The target is a glycosyltransferase family 1 protein from Pseudomonadota.

Target sequence: MGASVKPKQLIFAFPGDLSTPTGGYAYDRRIIEGLRDLGWQIELLSLGYDFPYPSQETIAKARQLLLNLRLDIPVVMDGLALGVLPEIVAELATRHPIIALIHHPLALETGLSIEQADILKASEALSLRHVKQVIVNSPTTAQHVAKFLGVQEQSIQVVFPGTDRPVLINPPEISPLSPSEGLHLLSVGSVIHRKGFDVLIAALQPLADLPWTLSIAGDISRDDVALKKLQEDIHYFGFKDRVHVLGVVTAEHMELLYGQADIFVLASRFEGYGMAYAEALARGLPVIGTNAGAISETVPAGAGLLVPPDDIKSLTAALRKVMQDRNYRFELSQGARKVAAQQSTWEDSAKRFSEIIYSFAFSDEN

Starting minibinder sequence: MQKLILRTRGESVSEEERERALRKVRERMKGYKGVEIEVFDNFIAVKADFMIYIYSAKDGKLIWKLKFVPDVEIISESVE

Co-folded model of the target and the binder:
Amino acid sequence: MGASVKPKQLIFAFPGDLSTPTGGYAYDRRIIEGLRDLGWQIELLSLGYDFPYPSQETIAKARQLLLNLRLDIPVVMDGLALGVLPEIVAELATRHPIIALIHHPLALETGLSIEQADILKASEALSLRHVKQVIVNSPTTAQHVAKFLGVQEQSIQVVFPGTDRPVLINPPEISPLSPSEGLHLLSVGSVIHRKGFDVLIAALQPLADLPWTLSIAGDISRDDVALKKLQEDIHYFGFKDRVHVLGVVTAEHMELLYGQADIFVLASRFEGYGMAYAEALARGLPVIGTNAGAISETVPAGAGLLVPPDDIKSLTAALRKVMQDRNYRFELSQGARKVAAQQSTWEDSAKRFSEIIYSFAFSDEN
Amino acid sequence: MQKLILRTRGESVSEEERERALRKVRERMKGYKGVEIEVFDNFIAVKADFMIYIYSAKDGKLIWKLKFVPDVEIISESVE
């Protein structure tokens, strides 16, 4: 009999739309893709759009979807939904092995009131009492889940995001008479409060006398207040011809932006891993960032220059130093390439993810 | 192996201009290690320090650069 061989089947439960162009959803998509390439059959289950603040109607629908699943199939649940459904998670755990996927503890999101953070912390901690394994994206997130949410260290597994290797994109037609001027700054991220584009634009204002341009690539539809502030600051400082807010770009366009950039800069207030930093390092870009969350793990000393979050003056000084010191830019680029050589691919990450799921689902049967 | 295709509009560059541009490029590349220079009719391509640099063969000015280049063959093509 083949009774000891279980099919590679799982349910991946998540909030909203998996195609959303943010780091957490990108992690989910790439892991799902890699798991399918490894032979996993994955049922995708969208739990609704208003997480982490679901209506009673959303909660009722999520309960119906989750509690009607075929028994004993492992459920991987994205923490943005799992963290606010503790009663459903408790009941689901009597029927399924649950693996939580935590990109960022809910209560650690920037801009929360003390009361909102306390409610989310309590809810997420309750949900996590019922799961068998917790997968996190970094050692920093692992520490937060262990100490802040009370999860046992042996139940926490780190699966780093993968980083894509550079792809050669042929340039458009090149004229020998076309000039090339100034430094190209690149920043990549959704235009939201946590990504600190307000801090970045303010930091560039004293550097207006230097010859730079800035491209910002990322989703602009998630935080109208942050987008409006960014557009207003660009206008107020006279940066319309220097700062380009591109929105979501194609993968080919993104590779061209990396290839032409001289410096990557992102002033995030917090990152659970910092996938945008890792992608810049993979392309050998000097990195300027913040020492918030896991960023110093992703961008170690020698690969980038990190300043305190929200510290406009320190960011201006870092930008000026890197812009004006070509030898330092080269040193940072060399550090970036050393880090890139040790980065996981998405295939590596999916293999580890697969091994964790399979070991949890099958190890106790032998 | 990937191919980087350099396309031009067929502007004329004299041998004297090209030679002068090449001298500028070589001077600029002093201090770099592992420099590989390839000269085309309208371009001078340099592989160095994890980069491809594309210089004008007319005046030696930088026109394009690409970071973190894998094994790449550089090819020049004319555009009508």

Every structure and outcome here is a computational prediction, judged at the binding interface rather than measured.

## Candidate 1: position 79

What happens with V to K at position 79, in a loop at the binder's tail?

Result: Predicted affinity is about the same. The valine only grazes the target's E173, and the lysine finds no lasting partner. A few contacts appear elsewhere without shifting the outcome, so the starting design remains the best design so far.

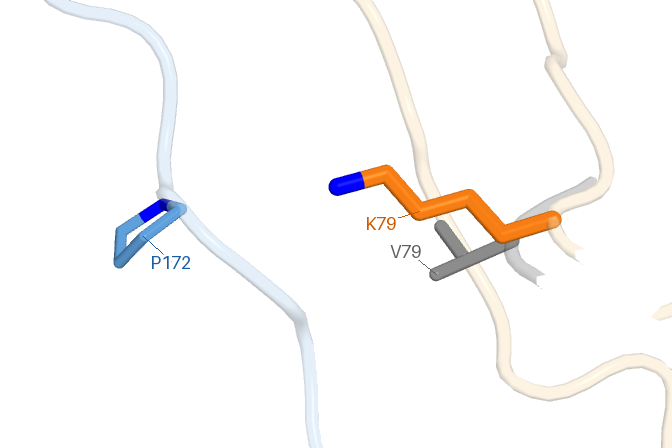
V to K at position 79 near target P172, with the old binder overlaid on the new pose, the old side chain in gray, the new one in orange and the target in blue. In every panel, a dashed line is a polar contact in that particular model; some don't hold up in repeat predictions, and the text doesn't count them.

## Candidate 2: positions 3 and 68

How does the binder respond to K to N at position 3, in its first strand, together with F to D at position 68, in a loop?

Result: It scores level with the best design so far, and neither replacement is kept. Position 3 brushes target L168 and N170 with either side chain. Position 68 gives up its ring's contact with target P166 and gains a backbone hydrogen bond to target R337, which may be a roughly even trade.

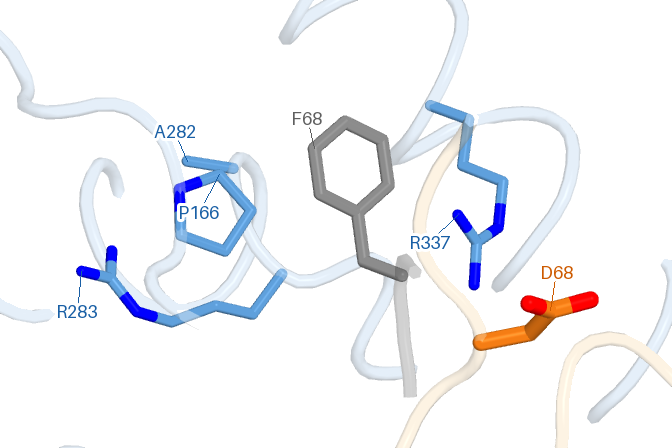
F to D at position 68, with target P166, A282, R283 and R337.

## Candidate 3: position 51

What does M to G at position 51, in the fourth strand, do?

Result: Predicted binding is essentially unchanged, and the methionine stays. It has no consistent contact with the target, while glycine just skims target R337. Elsewhere, gains such as binder F43 meeting target P176 come with losses such as binder D49 leaving target F330.

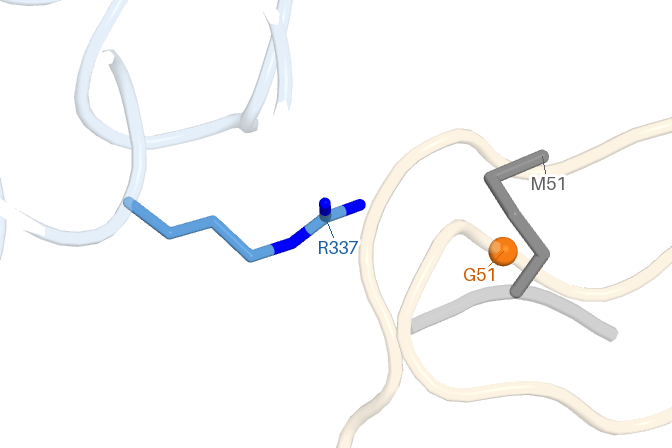
M to G at position 51, beside target R337.

## Candidate 4: positions 11 and 70

What about two loop replacements, E to S at position 11 and P to D at position 70?

Result: Predicted affinity rises sharply, making this the best design so far. Position 11 stays off the interface. At position 70, a proline with no stable target contact becomes an aspartate that forms a salt bridge with target R165. Nearby, binder V69 settles against target P166, and binder K67 contacts target G259 and hydrogen bonds to S333.

The new charge pair is the likeliest explanation, perhaps helped by freeing the loop from proline's rigid backbone. Because the replacements arrive together, though, neither can take sole credit.

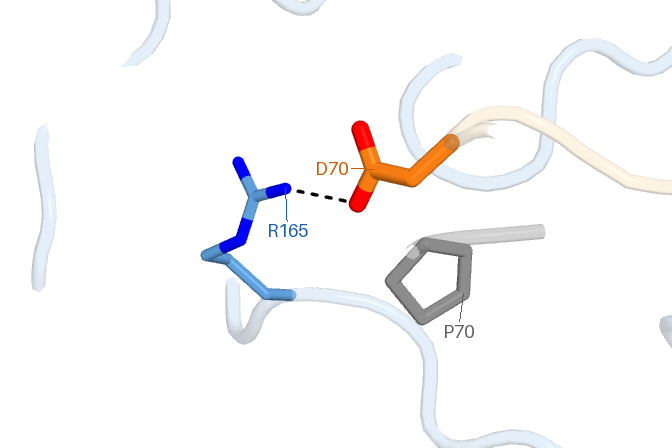
P to D at position 70, with target R165.

## Candidate 5: position 66

How does L to K at position 66, in the fifth strand, fare?

Result: This candidate scores far below the best design so far and is dropped. Lysine lies against target L168 and G259, just as leucine does. However, the neighboring binder K67 loses its contacts with target G259 and S333, and binder Q2 loses a hydrogen bond to the backbone of target L168. A positive charge may sit poorly beside that hydrophobic leucine and unsettle the strand.

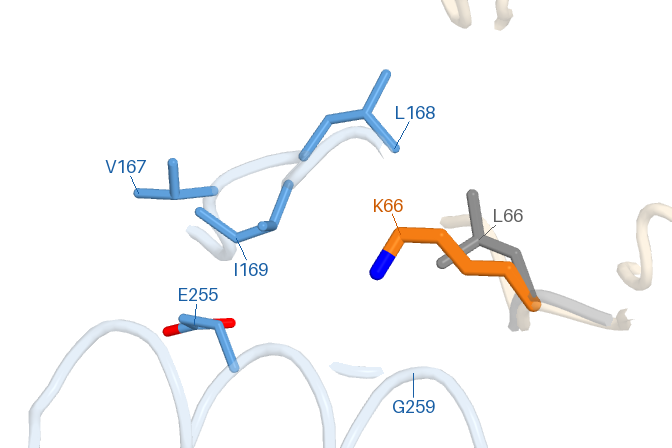
L to K at position 66, among target V167, L168, I169, E255 and G259.

## Candidate 6: positions 43 and 50

What follows from F to V at position 43, in the third strand, plus F to D at position 50, in a loop?

Result: Predicted affinity holds about steady, and both phenylalanines stay. The shorter valine loses F43's contact with target I174. Binder F50 rests along a target helix, across F330, S333, Q334 and R337. Aspartate keeps the F330 contact, hydrogen bonds to S333 and forms a salt bridge with R337, so charge pairing may make up for the lost aromatic surface.

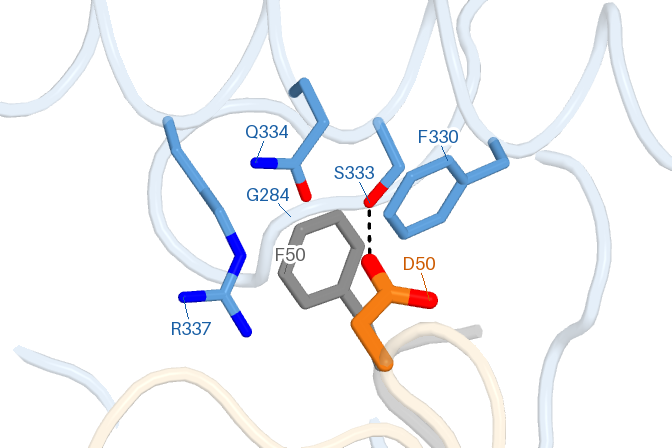
F to D at position 50, with target G284, F330, S333, Q334 and R337.

## Candidate 7: position 50

And what does F to Q at position 50 do on its own?

Result: Predicted binding is weaker, so F50 is retained. Glutamine still lies against target F330 and R337 and hydrogen bonds to S333 and R337, but no longer reaches Q334. Hydrogen bonds from binder Q2 and K65 also vanish, as they do in the previous candidate. One reading is that this helix suits either a broad ring or a negative charge for R337, and glutamine offers neither.

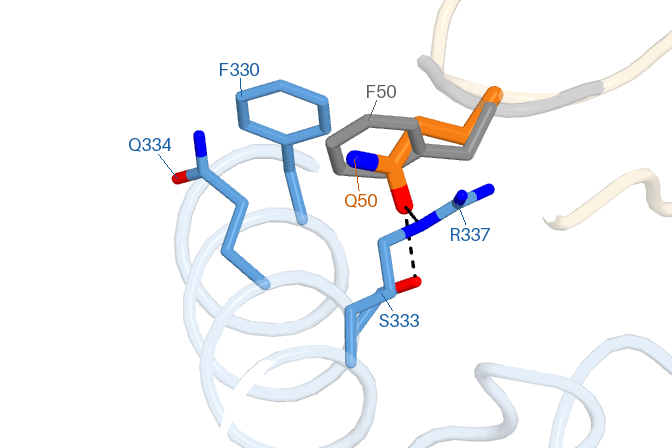
F to Q at position 50, facing target F330, S333, Q334 and R337.

## Candidate 8: position 67

Does K to R at position 67, in the fifth strand, make a difference?

Result: The candidate is expected to be a stronger binder and becomes the best design so far. Arginine preserves what lysine has: a backbone pairing with target G259, contact with G259, G284 and L285, and a hydrogen bond to S333. It adds contact with target R283 and hydrogen bonds to the backbones of A261, D262 and G284. The charge is unchanged, so the gain probably comes from arginine's flat guanidinium group, which can donate hydrogen bonds in several directions at once.

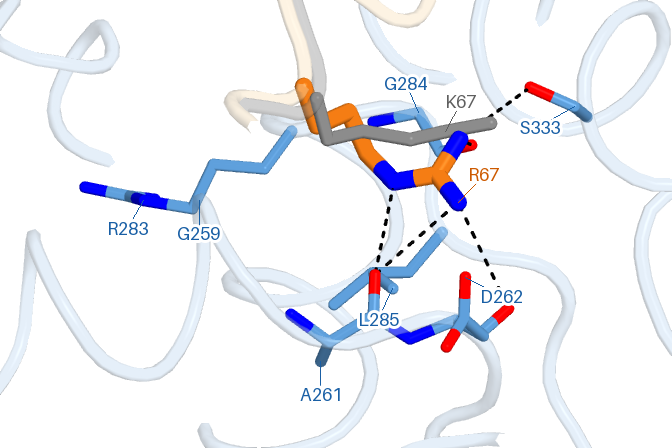
K to R at position 67, surrounded by target G259, A261, D262, R283, G284, L285 and S333.

## Candidate 9: position 67

What is the effect of R to N at position 67?

Result: Predicted affinity falls, and arginine is carried forward. Asparagine holds on to target G259, backbone pairing included, but loses all of arginine's other partners. Binder V69 also loses its backbone hydrogen bond to target R337. Asparagine can donate hydrogen bonds too, but it seems too short to deliver them here.

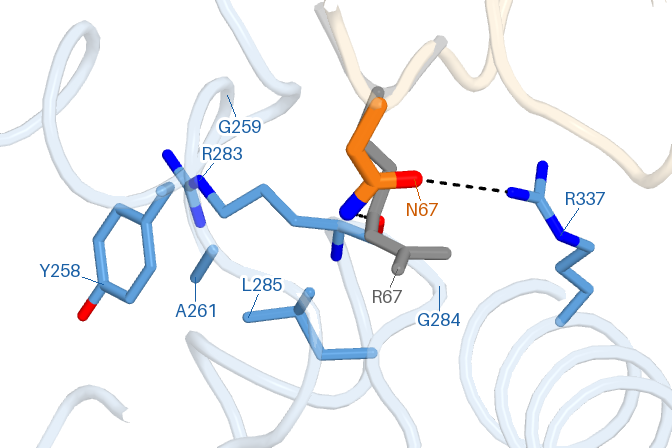
R to N at position 67, with target G259, A261, R283, G284, L285 and R337.

## Candidate 10: positions 63 and 66

How does the fifth strand take I to L at position 63 alongside L to Q at position 66?

Result: The pair scores about even with the best design so far and is not adopted. Position 63 loses its contact with target I174 and only skirts S175, L177 and P179. Glutamine at position 66 keeps target L168 and G259 and adds I169, hydrogen bonding to its backbone. The effects may cancel, but the result suggests that position 66 accepts a neutral polar side chain more readily than lysine.

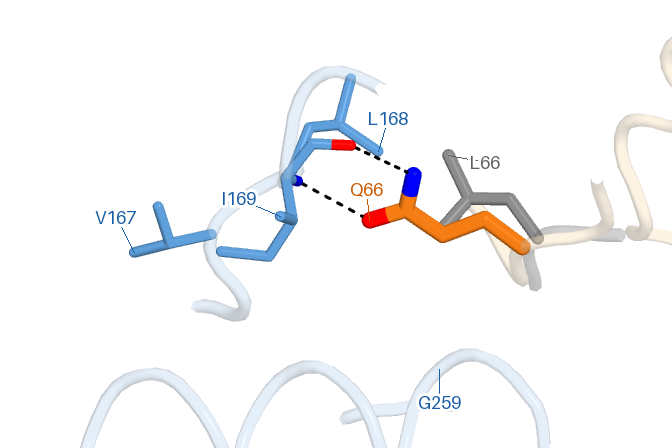
L to Q at position 66, next to target V167, L168, I169 and G259.

## Candidate 11: positions 8 and 49

What comes of T to V at position 8 and D to E at position 49, both in loops?

Result: Predicted binding is stronger, and both replacements join the best design so far. Threonine has no regular partner, whereas valine nestles against target I174. Its binder neighbors R7 and R9 also gain backbone pairings with I174. At position 49, glutamate keeps aspartate's contact with target F330 and, one carbon longer, forms a salt bridge with R326. A few contacts slip elsewhere, including binder L66 with target L168. Either replacement, or both, could account for the gain.

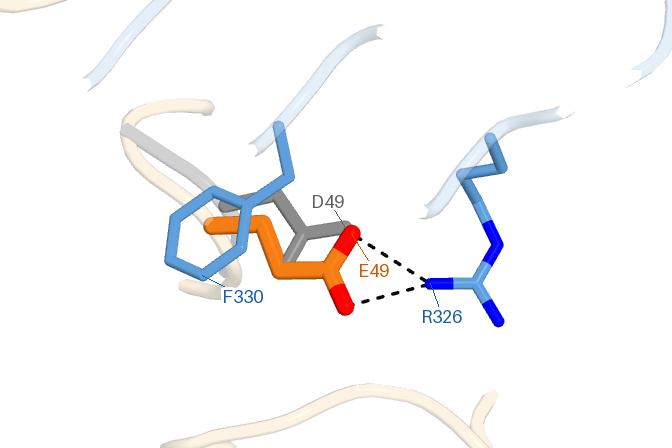
D to E at position 49, with target R326 and F330.

## Candidate 12: positions 9 and 63

Where do R to Q at position 9, in a loop, and I to E at position 63 leave the design?

Result: It is expected to be a weaker binder, and both replacements are discarded. Glutamine gives up R9's salt bridge with target E173 and its backbone pairing with I174. Glutamate replaces I63's close fit against target I174 and P176 with glancing contact at I174 and P179. Both loosen the hold on the same target loop, which plausibly explains the decline, though their shares cannot be separated.

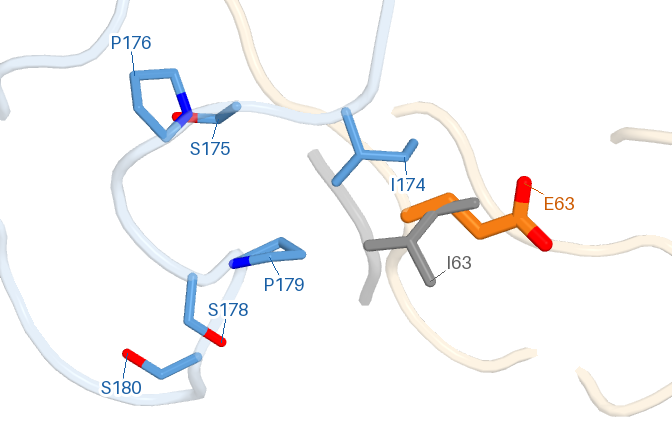
I to E at position 63, along target I174, S175, P176, S178, P179 and S180.

## Candidate 13: position 32

How does Y to D at position 32, in another binder loop, compare?

Result: It scores below the best design so far, so tyrosine stays. Y32 leans against target R326, and aspartate forms a salt bridge with it instead. Meanwhile, R326 loses its salt bridge with binder E49 and its hydrogen bond to the backbone of binder G31. The new acid seems to compete for an arginine that is already well served.

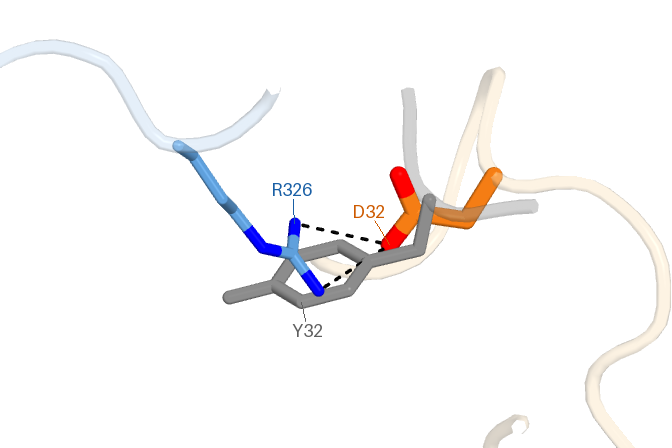
Y to D at position 32, beside target R326.

## Candidate 14: positions 50 and 68

What happens when F to P at position 50 accompanies F to K at position 68?

Result: Predicted affinity falls steeply, and neither replacement is kept. Along the target helix that F50 covers, proline meets only S333. Position 68 keeps its backbone hydrogen bond to target R337. Elsewhere, the links from binder E49 to target R326 and from binder R67 to target S333 break, as does the backbone pairing of binder R9 with target I174. Proline's small, rigid ring is the likelier cause, but a lysine near the positive R337 may contribute.

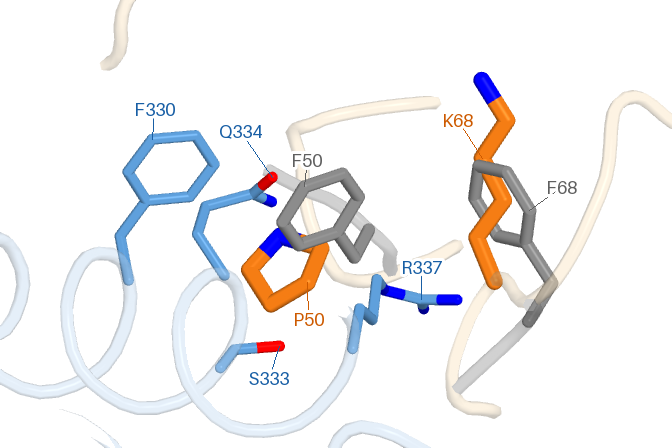
F to P at position 50 and F to K at position 68, with target F330, S333, Q334 and R337.

## What this target wants

Candidate 11 is the best design overall, scoring far above the start with a confidently predicted interface. It carries T to V at position 8, E to S at position 11, D to E at position 49, K to R at position 67 and P to D at position 70.

Final sequence: MQKLILRVRGSSVSEEERERALRKVRERMKGYKGVEIEVFDNFIAVKAEFMIYIYSAKDGKLIWKLRFVDDVEIISESVE

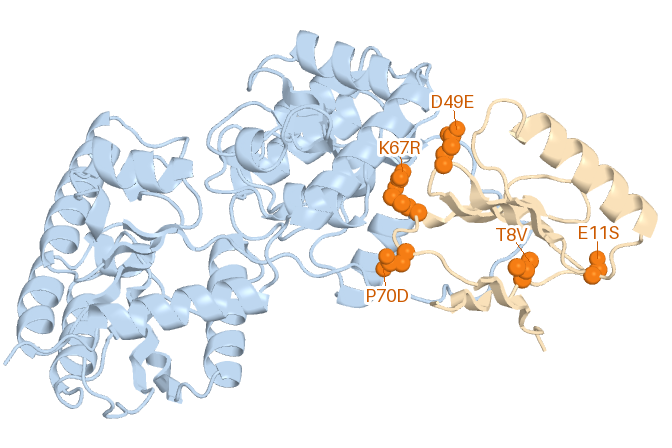
The whole final complex, with the target in pale blue, the binder in pale orange and the side chains that differ from the start as orange spheres.

The predictions favor an interface built around the binder's fifth strand, where W64 contacts target P171, I174 and Q260, and K65 pairs with target D262. The clearest preference is for arginine at position 67, which reaches the target's backbone at A261, D262 and G284.

Around that strand, they favor acids at binder positions 70 and 49, facing target R165 and R326. The target loop from E173 to P176 appears to suit hydrophobic side chains at binder positions 8 and 63 and an arginine at position 9. All of these preferences are inferred from paired replacements. Aromatic rings do well at binder positions 32 and 50, although aspartate at position 50 seems tolerated.

The predictions disfavor lysine at position 66, the short asparagine at position 67, glutamine and probably proline at position 50, and an acid at position 32. As that last case suggests, a new salt bridge has to be weighed against the contacts it displaces.